Nanobody variants against a helix-turn-helix protein

The target was a helix-turn-helix domain-containing protein from Enterobacterales. The site covered by the nanobody was mostly helical, with some loop residues, and mixed hydrophobic side chains with polar and charged ones.

Target sequence: MNISEQVVSGIICWIDNNLDKNLTGNSVAARAGYSLRYFQGVFYKQTGVTLARYIRQRRMEMAARALTETKLPLAHICLQYGYPSPQAFIRAFSQAFHCTPGKYRKERTFPGVS

Starting nanobody (VHH) sequence: QWQLVESGGGLVQAGGSLRLSCTASGFIFSVHSIGWYRQTAGNEREWVAFISRDGSTDYADSVKGRFTISRDNAKNTVYLQMNSLKPEDTAVYYCAATLFYSAYIPERFYPYWGQGTPVTVSS

Structure prediction before any mutation:
Amino acid sequence: MNISEQVVSGIICWIDNNLDKNLTGNSVAARAGYSLRYFQGVFYKQTGVTLARYIRQRRMEMAARALTETKLPLAHICLQYGYPSPQAFIRAFSQAFHCTPGKYRKERTFPGVS
Amino acid sequence: QWQLVESGGGLVQAGGSLRLSCTASGFIFSVHSIGWYRQTAGNEREWVAFISRDGSTDYADSVKGRFTISRDNAKNTVYLQMNSLKPEDTAVYYCAATLFYSAYIPERFYPYWGQGTPVTVSS
Repeated sequence: MNISEQVVSGIICWIDNNLDKNLTGNSVAARAGYSLRYFQGVFYKQTGVTLARYIRQRRMEMAARALTETKLPLAHICLQYGYPSPQAFIRAFSQAFHCTPGKYRKERTFPGVS
Repeated sequence: QWQLVESGGGLVQAGGSLRLSCTASGFIFSVHSIGWYRQTAGNEREWVAFISRDGSTDYADSVKGRFTISRDNAKNTVYLQMNSLKPEDTAVYYCAATLFYSAYIPERFYPYWGQGTPVTVSS
């Protein structure tokens, strides 16, 4: 694994452990020791997604897990993963999972793999 | 430039076995989960198997007990061992890579797709 792969892998691990915190593209790139523009290019080349999209999609995945593994209210999960309102969360979740968060929790599965 | 290349497809009699391979280059294979999908003409792609970047595995009900997914990060390769093959397993098999852990994510979350390897199971 070359040095850029090691840096990106380390940043992925750090993001994954800090999804419930205030993550910005700038703070992540600074932790890697690069400018945001340069790090976004390296990250995308190695992962196929932009840094911002990775953070958003991982937060969505953690929110989906919280919906099925806990009884936390929707508003709590929304705030925990950095969504500005329950309405914004419902919209983003429904776009990603093709069902509402409430329906997802009730059914304990999501559509979209078939 | 990135690549995912499937190999190991072919023609096999019902009840037989095949081992598919998916080899990656041009991206960090070890932080990606790998899904196998299959498609018959005129139909949507169907999820088959998934190995998470943490090594955990999951399978479609139609292949459980018959198919085994494994990975070798040193070789940038995922394997799909397909045993007890049936005519309904006939399809083009695709591998795809994602940074996500869940097998049930929409296909749009897979930035990397192979071109597919055909498998034909004759009765």

Residues are numbered sequentially along each chain, not by an antibody scheme, and CDR1 to CDR3 are the nanobody's binding loops. All structures and binding effects here were predicted by computation, not measured in a laboratory. Each round made one edit to the binder and compared the result with the reference, the best design so far.

Round 1 made the edit P111T in CDR3 of the starting design, where proline rested against target G48. The variant ranked far better and became the reference. Threonine still touched G48, while binder L99 shifted from target T47 to V49 and binder P106 met target F97. Removing proline's backbone constraint may have let the loop settle more favorably.

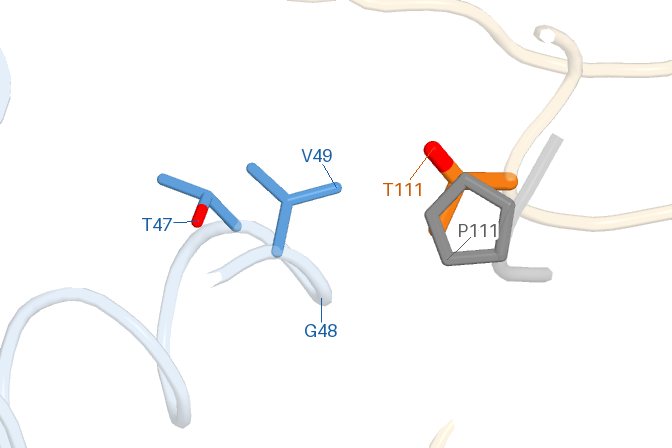
P111T is shown with the old side chain in gray, the new one in orange and target T47, G48 and V49 in blue. In every panel, a dashed line is a polar contact in that particular model; the text follows the consensus of the predictions, so the two can differ.

Round 2 tested Y101D in CDR3. The tyrosine hydrogen-bonded to target D16, lay against R58 and bonded through its backbone to E61. This design ranked far worse. The aspartate could not be placed reliably, so its contacts are unknown, though repulsion from the acidic D16 and E61 is a plausible cause.

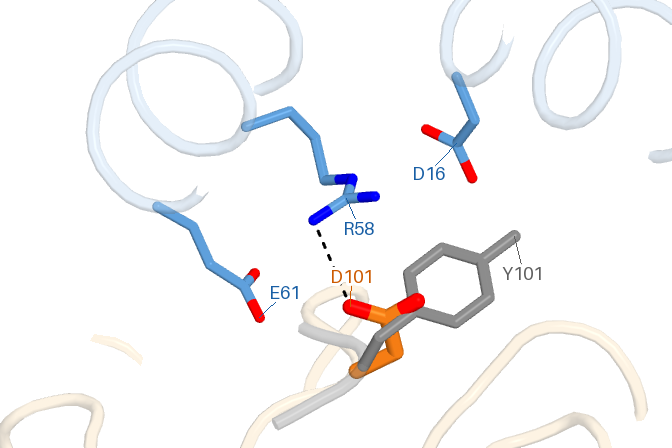
Y101D is shown with target D16, R58 and E61.

In round 3, R53K replaced a CDR2 arginine that formed a salt bridge with target D16 and a hydrogen bond with Y54, close to the positive charge of target R58. It ranked worse. Lysine kept these interactions, but binder H32 lost its hydrogen bond and packing with target T47. The cost may therefore have arisen elsewhere in the interface.

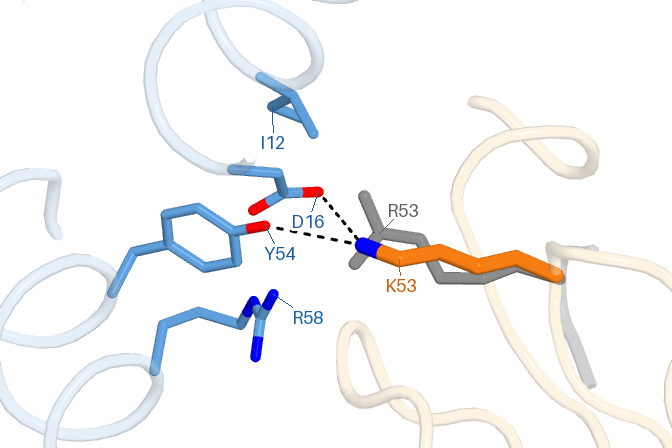
R53K is shown with target I12, D16, Y54 and R58.

Round 4 brought I28L to CDR1, where isoleucine touched target E5, V8 and Q46 and shared a backbone-to-backbone hydrogen bond with Q46. The edit ranked better and was carried forward. Leucine preserved those contacts and reached target S9, perhaps because branching farther from the backbone suited this surface. Elsewhere, binder L99 regained target T47, while binder Y112 lost a hydrogen bond to that residue's backbone.

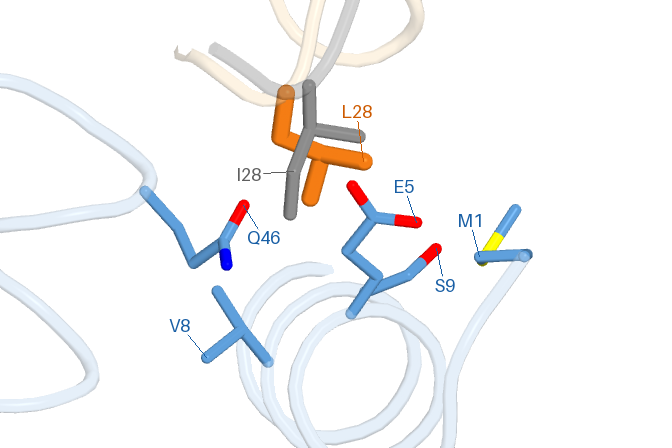
I28L is shown with target E5, V8, S9 and Q46.

The edit in round 5 was L99E, at a CDR3 leucine nestled against target T47, V49 and Y54. The result ranked far worse. Glutamate stayed against V49 and Y54 but lost T47. A carboxylate is costly to remove from water, and this largely nonpolar patch probably offered little in return.

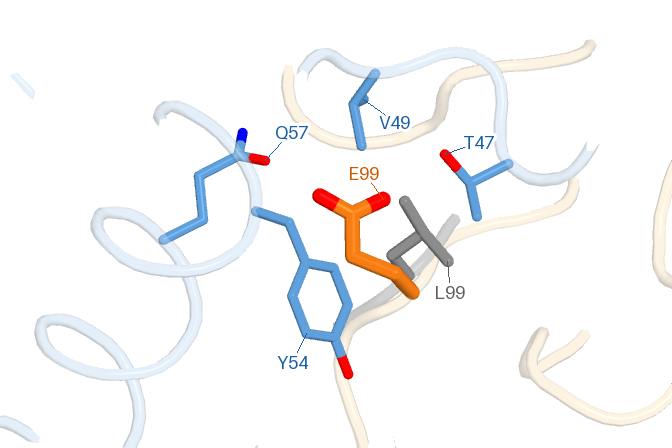
L99E is shown with target T47, V49, Y54 and Q57.

Round 6 tried R53L, removing the binder arginine that paired with target D16 and bonded to Y54. Leucine ranked far worse. It made no lasting contact with the target, although binder V31 gained one with target S9. A hydrophobic side chain was probably ill suited to a position beside the charged D16 and R58.

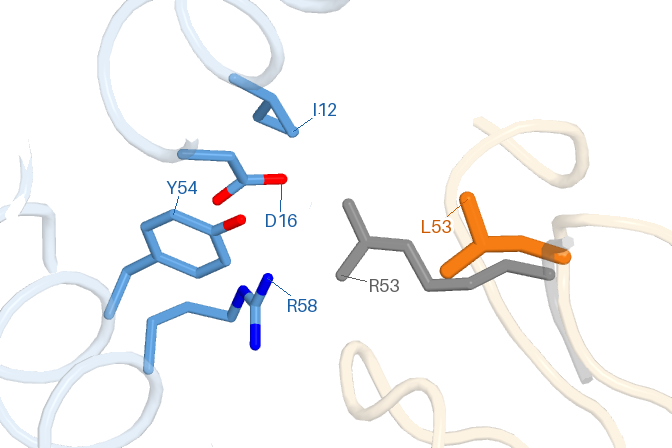
R53L is shown with target I12, D16, Y54 and R58.

Round 7 introduced R108Y in CDR3. The arginine hydrogen-bonded to the backbone of target Q95 and A96 and to H98, and leaned on A96 and H98. The ranking was about the same, so the reference stood. Tyrosine kept only the packing with A96, while binder F109 gained target F97. Either the hydrogen bonds contributed little or the new packing offset their loss.

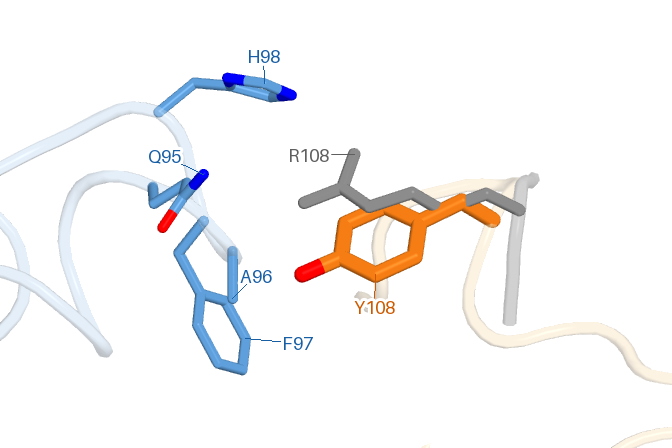
R108Y is shown with target Q95, A96, F97 and H98.

In round 8, F100L changed a CDR3 phenylalanine lying against target Q57 and E61. The variant ranked better and became the new reference. Leucine touched target R58 as well as Q57 and E61, which suggests that it fitted along this helix more easily than the rigid ring. Binder V31 also gained target S9, and binder R108 lost its bond to the backbone of target A96.

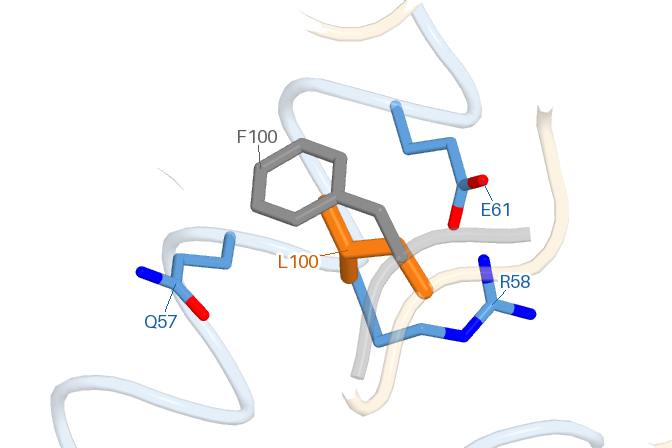
F100L is shown with target Q57, R58 and E61.

Round 9 tested L99Y at the leucine that contacted target T47, V49 and Y54. It ranked worse. Tyrosine held V49 and Y54 but traded T47 for Q57, and contacts shifted around binder L28, V31 and R108. Taken with the glutamate result, this suggests that the patch preferred a compact, nonpolar side chain.

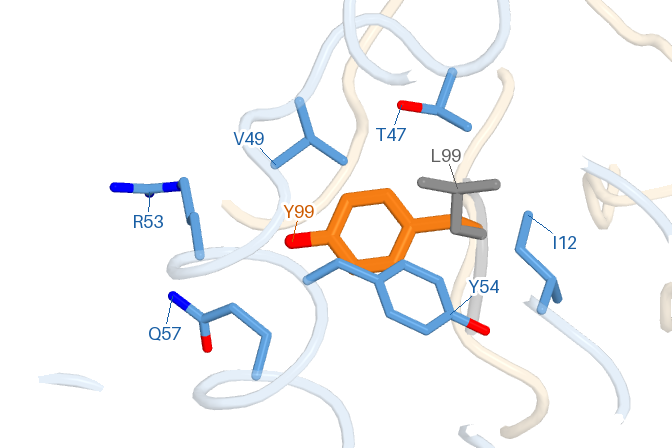
L99Y is shown with target residues including T47, V49, Y54 and Q57.

Round 10 made the edit R53Q, again replacing the binder's partner for target D16 and Y54. Glutamine ranked about level with the reference and was not kept. It had no persistent target contact, and binder L99 lost target V49. The salt bridge thus appeared dispensable. Polarity may explain why glutamine fared better than leucine, but the contacts do not readily explain why it was tolerated when lysine was not.

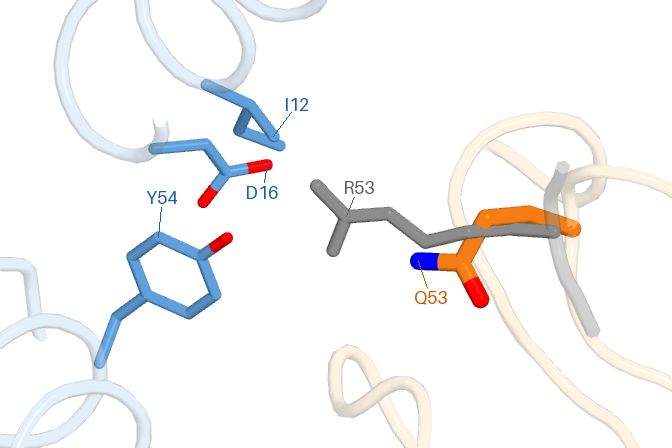
R53Q is shown with target I12, D16 and Y54.

In round 11, L28Q replaced the CDR1 leucine, which in this reference touched target E5, V8 and Q46 and made the backbone bond with Q46. The ranking hardly moved, and leucine stayed. Glutamine retained those contacts and added hydrogen bonds to target S9 and the backbone of E5, while binder L99 lost target V49. The new bonds may only have repaid the cost of taking an amide out of water.

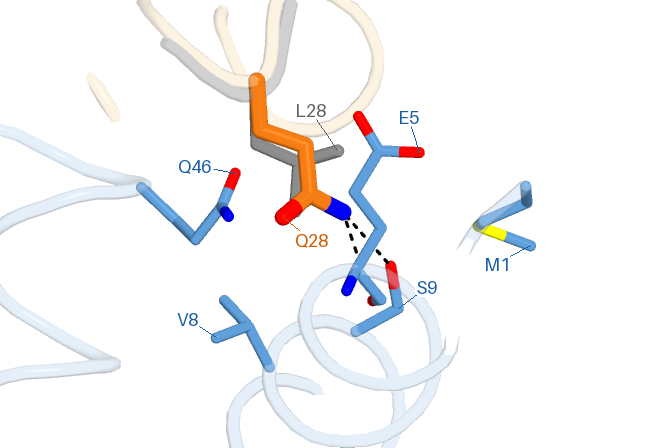
L28Q is shown with target E5, V8, S9 and Q46.

Round 12 applied S30G to a CDR1 serine that only grazed target S9. The design ranked about the same and was set aside. Glycine made no stable contact, and binder L99 again lost target V49. The serine hydroxyl probably contributed little.

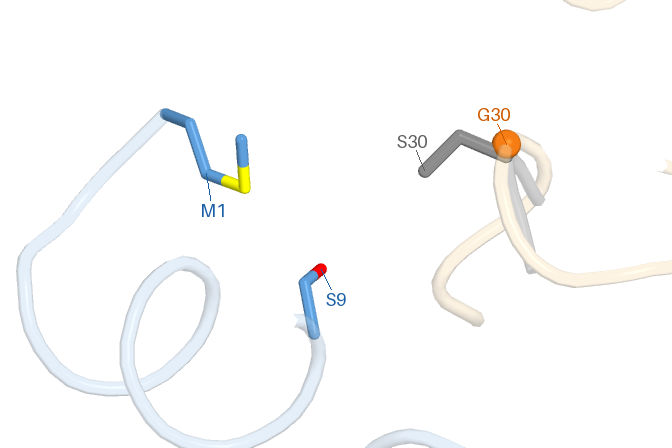
S30G is shown with target M1 and S9.

Round 13 tested Y101K. The tyrosine lay against target D16 and R58, hydrogen-bonded to D16 and used its backbone to bond with E61. Lysine ranked on a par with it and was not adopted. The backbone bond survived, but the D16 contacts disappeared, the new charge sat near R58, and binder L99 lost target V49. The ring therefore seemed optional, and aspartate's earlier penalty more likely came from its negative charge or short side chain.

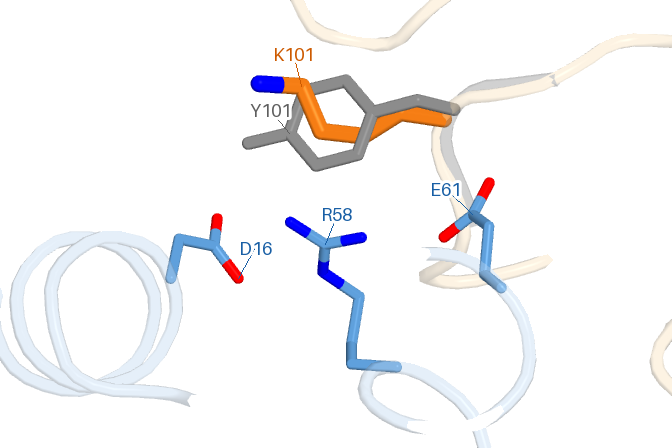
Y101K is shown with target D16, R58 and E61.

The edit in round 14, F109K, replaced a CDR3 phenylalanine resting on target A96. This variant ranked far worse. Lysine lost that contact and brought its positive charge close to the target's own R53. Lost hydrophobic packing and charge repulsion probably acted together.

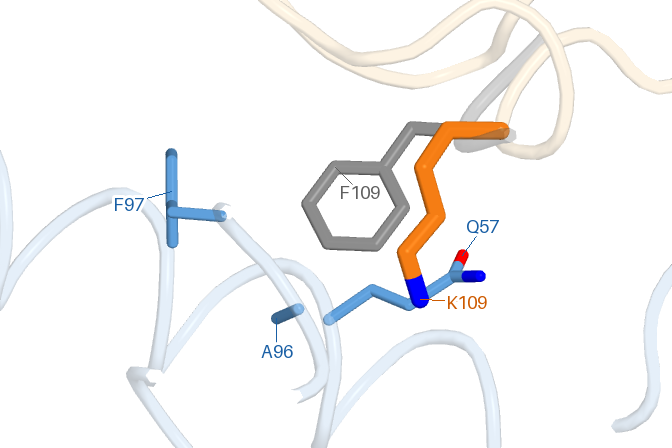
F109K is shown with target Q57, A96 and F97.

Round 15 introduced S102K in CDR3, where serine touched target E61 and hydrogen-bonded to it through the backbone. The design ranked worse. Lysine kept both interactions and reached target M62 and R65, and binder A103 added a backbone bond to E61. Repulsion from R65, or the cost of confining a long side chain, may have outweighed the extra contacts.

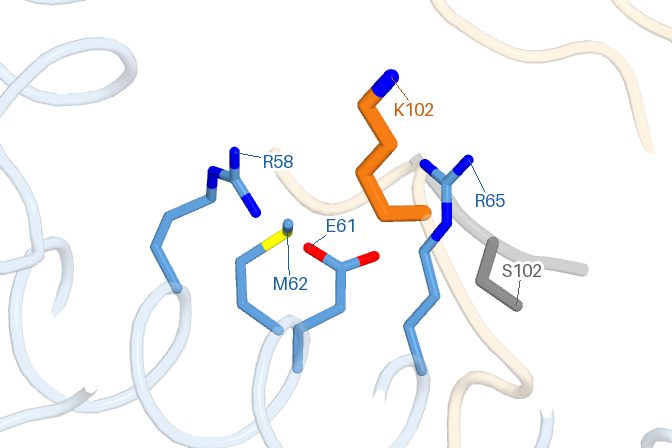
S102K is shown with target R58, E61, M62 and R65.

In round 16, F109G removed the ring that sat against target A96. Glycine ranked worse. It merely brushed target Q57, while binder L99 lost target V49 and binder P106 lost target F97. Because no charge was introduced, the result suggests that the phenylalanine itself was useful, perhaps in supporting the shape of CDR3.

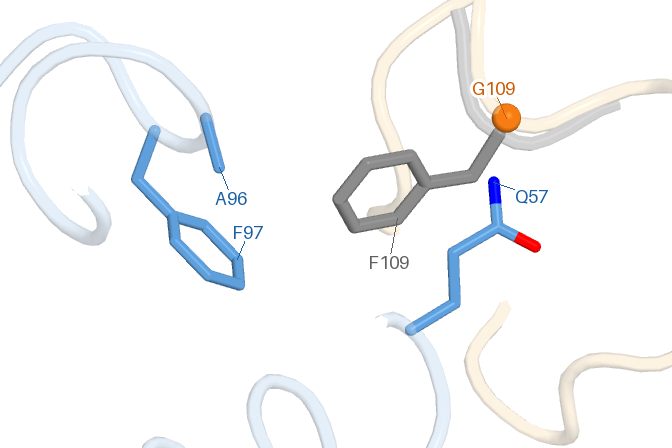
F109G is shown with target Q57, A96 and F97.

Round 17 tried Y104H at a CDR3 tyrosine in glancing contact with target F97. The ranking was essentially unchanged, and the reference was retained. Histidine found no regular partner on the target, as might be expected at the edge of an interface.

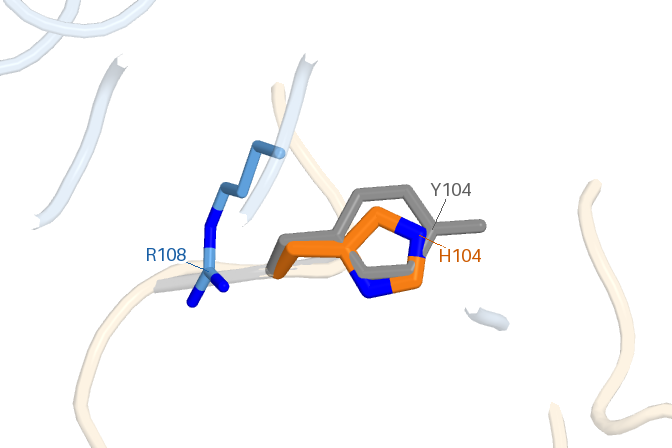
Y104H is shown with the target's R108.

Round 18 tested R108D. In this reference, the binder arginine hydrogen-bonded only to the backbone of target Q95. The variant ranked about the same and was not carried forward. Aspartate lightly touched target R53 and Q57, and binder L99 lost target V49. With both a ring and a reversed charge tolerated, this position seemed to ask little of its side chain.

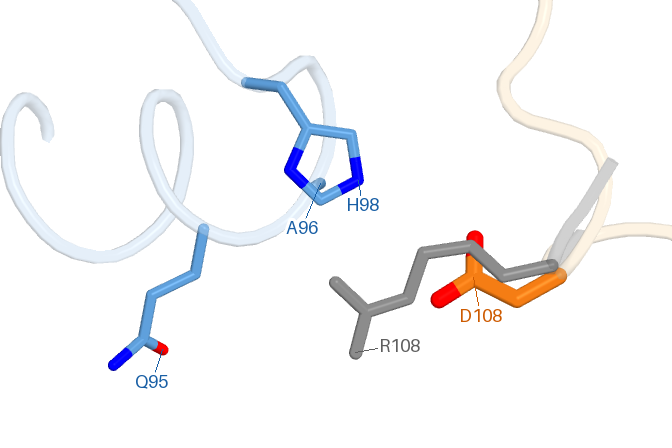
R108D is shown with target Q95, A96 and H98.

In round 19, Y104E replaced the binder tyrosine that skimmed target F97. It ranked about level with the reference, which stayed in place. Glutamate formed a hydrogen bond with the target's Y104 and a salt bridge with the target's R108. Such peripheral pairs compete with water, which may explain why they brought no clear gain.

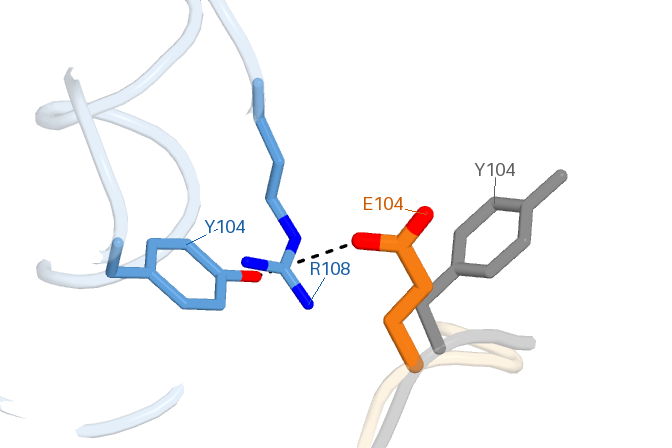
Y104E is shown with the target's Y104 and R108.

The best design overall carried I28L/F100L/P111T. It ranked far better than the starting design, and its interface was predicted with confidence.

Final nanobody sequence: QWQLVESGGGLVQAGGSLRLSCTASGFLFSVHSIGWYRQTAGNEREWVAFISRDGSTDYADSVKGRFTISRDNAKNTVYLQMNSLKPEDTAVYYCAATLLYSAYIPERFYTYWGQGTPVTVSS

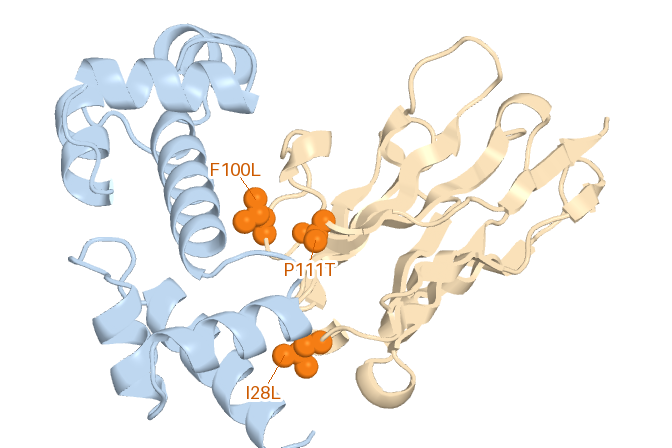
The final complex is shown with the target in pale blue, the binder in pale orange and the side chains of I28L/F100L/P111T as orange spheres.

Against this target, the predictions favored an interface carried mainly by well-fitted CDR3 side chains. They preferred leucine at binder position 99 against target T47, V49 and Y54, leucine at 100 along target Q57, R58 and E61, and phenylalanine at 109 on target A96. Threonine in place of proline at 111, beside target G48, gave the largest predicted gain. The backbone at binder positions 101 and 102 bonded to target E61, with tyrosine or lysine accepted at 101 and serine preferred to lysine at 102. Outside CDR3, leucine or glutamine suited position 28 against target E5, V8 and Q46, and arginine or glutamine suited position 53 near target D16. Binder V31, H32, P106 and Y112 also made contacts but were never varied.

The predictions disfavored glutamate or tyrosine at binder position 99, aspartate at 101, leucine or lysine at 53, glycine at 109, and lysine at 102 or 109, where it approached a target arginine. Positions 30, 104 and 108 tolerated every edit tried. Added hydrogen bonds and salt bridges did not by themselves improve predicted binding, which seemed to depend more on uncharged side chains of a suitable shape at the main packing positions.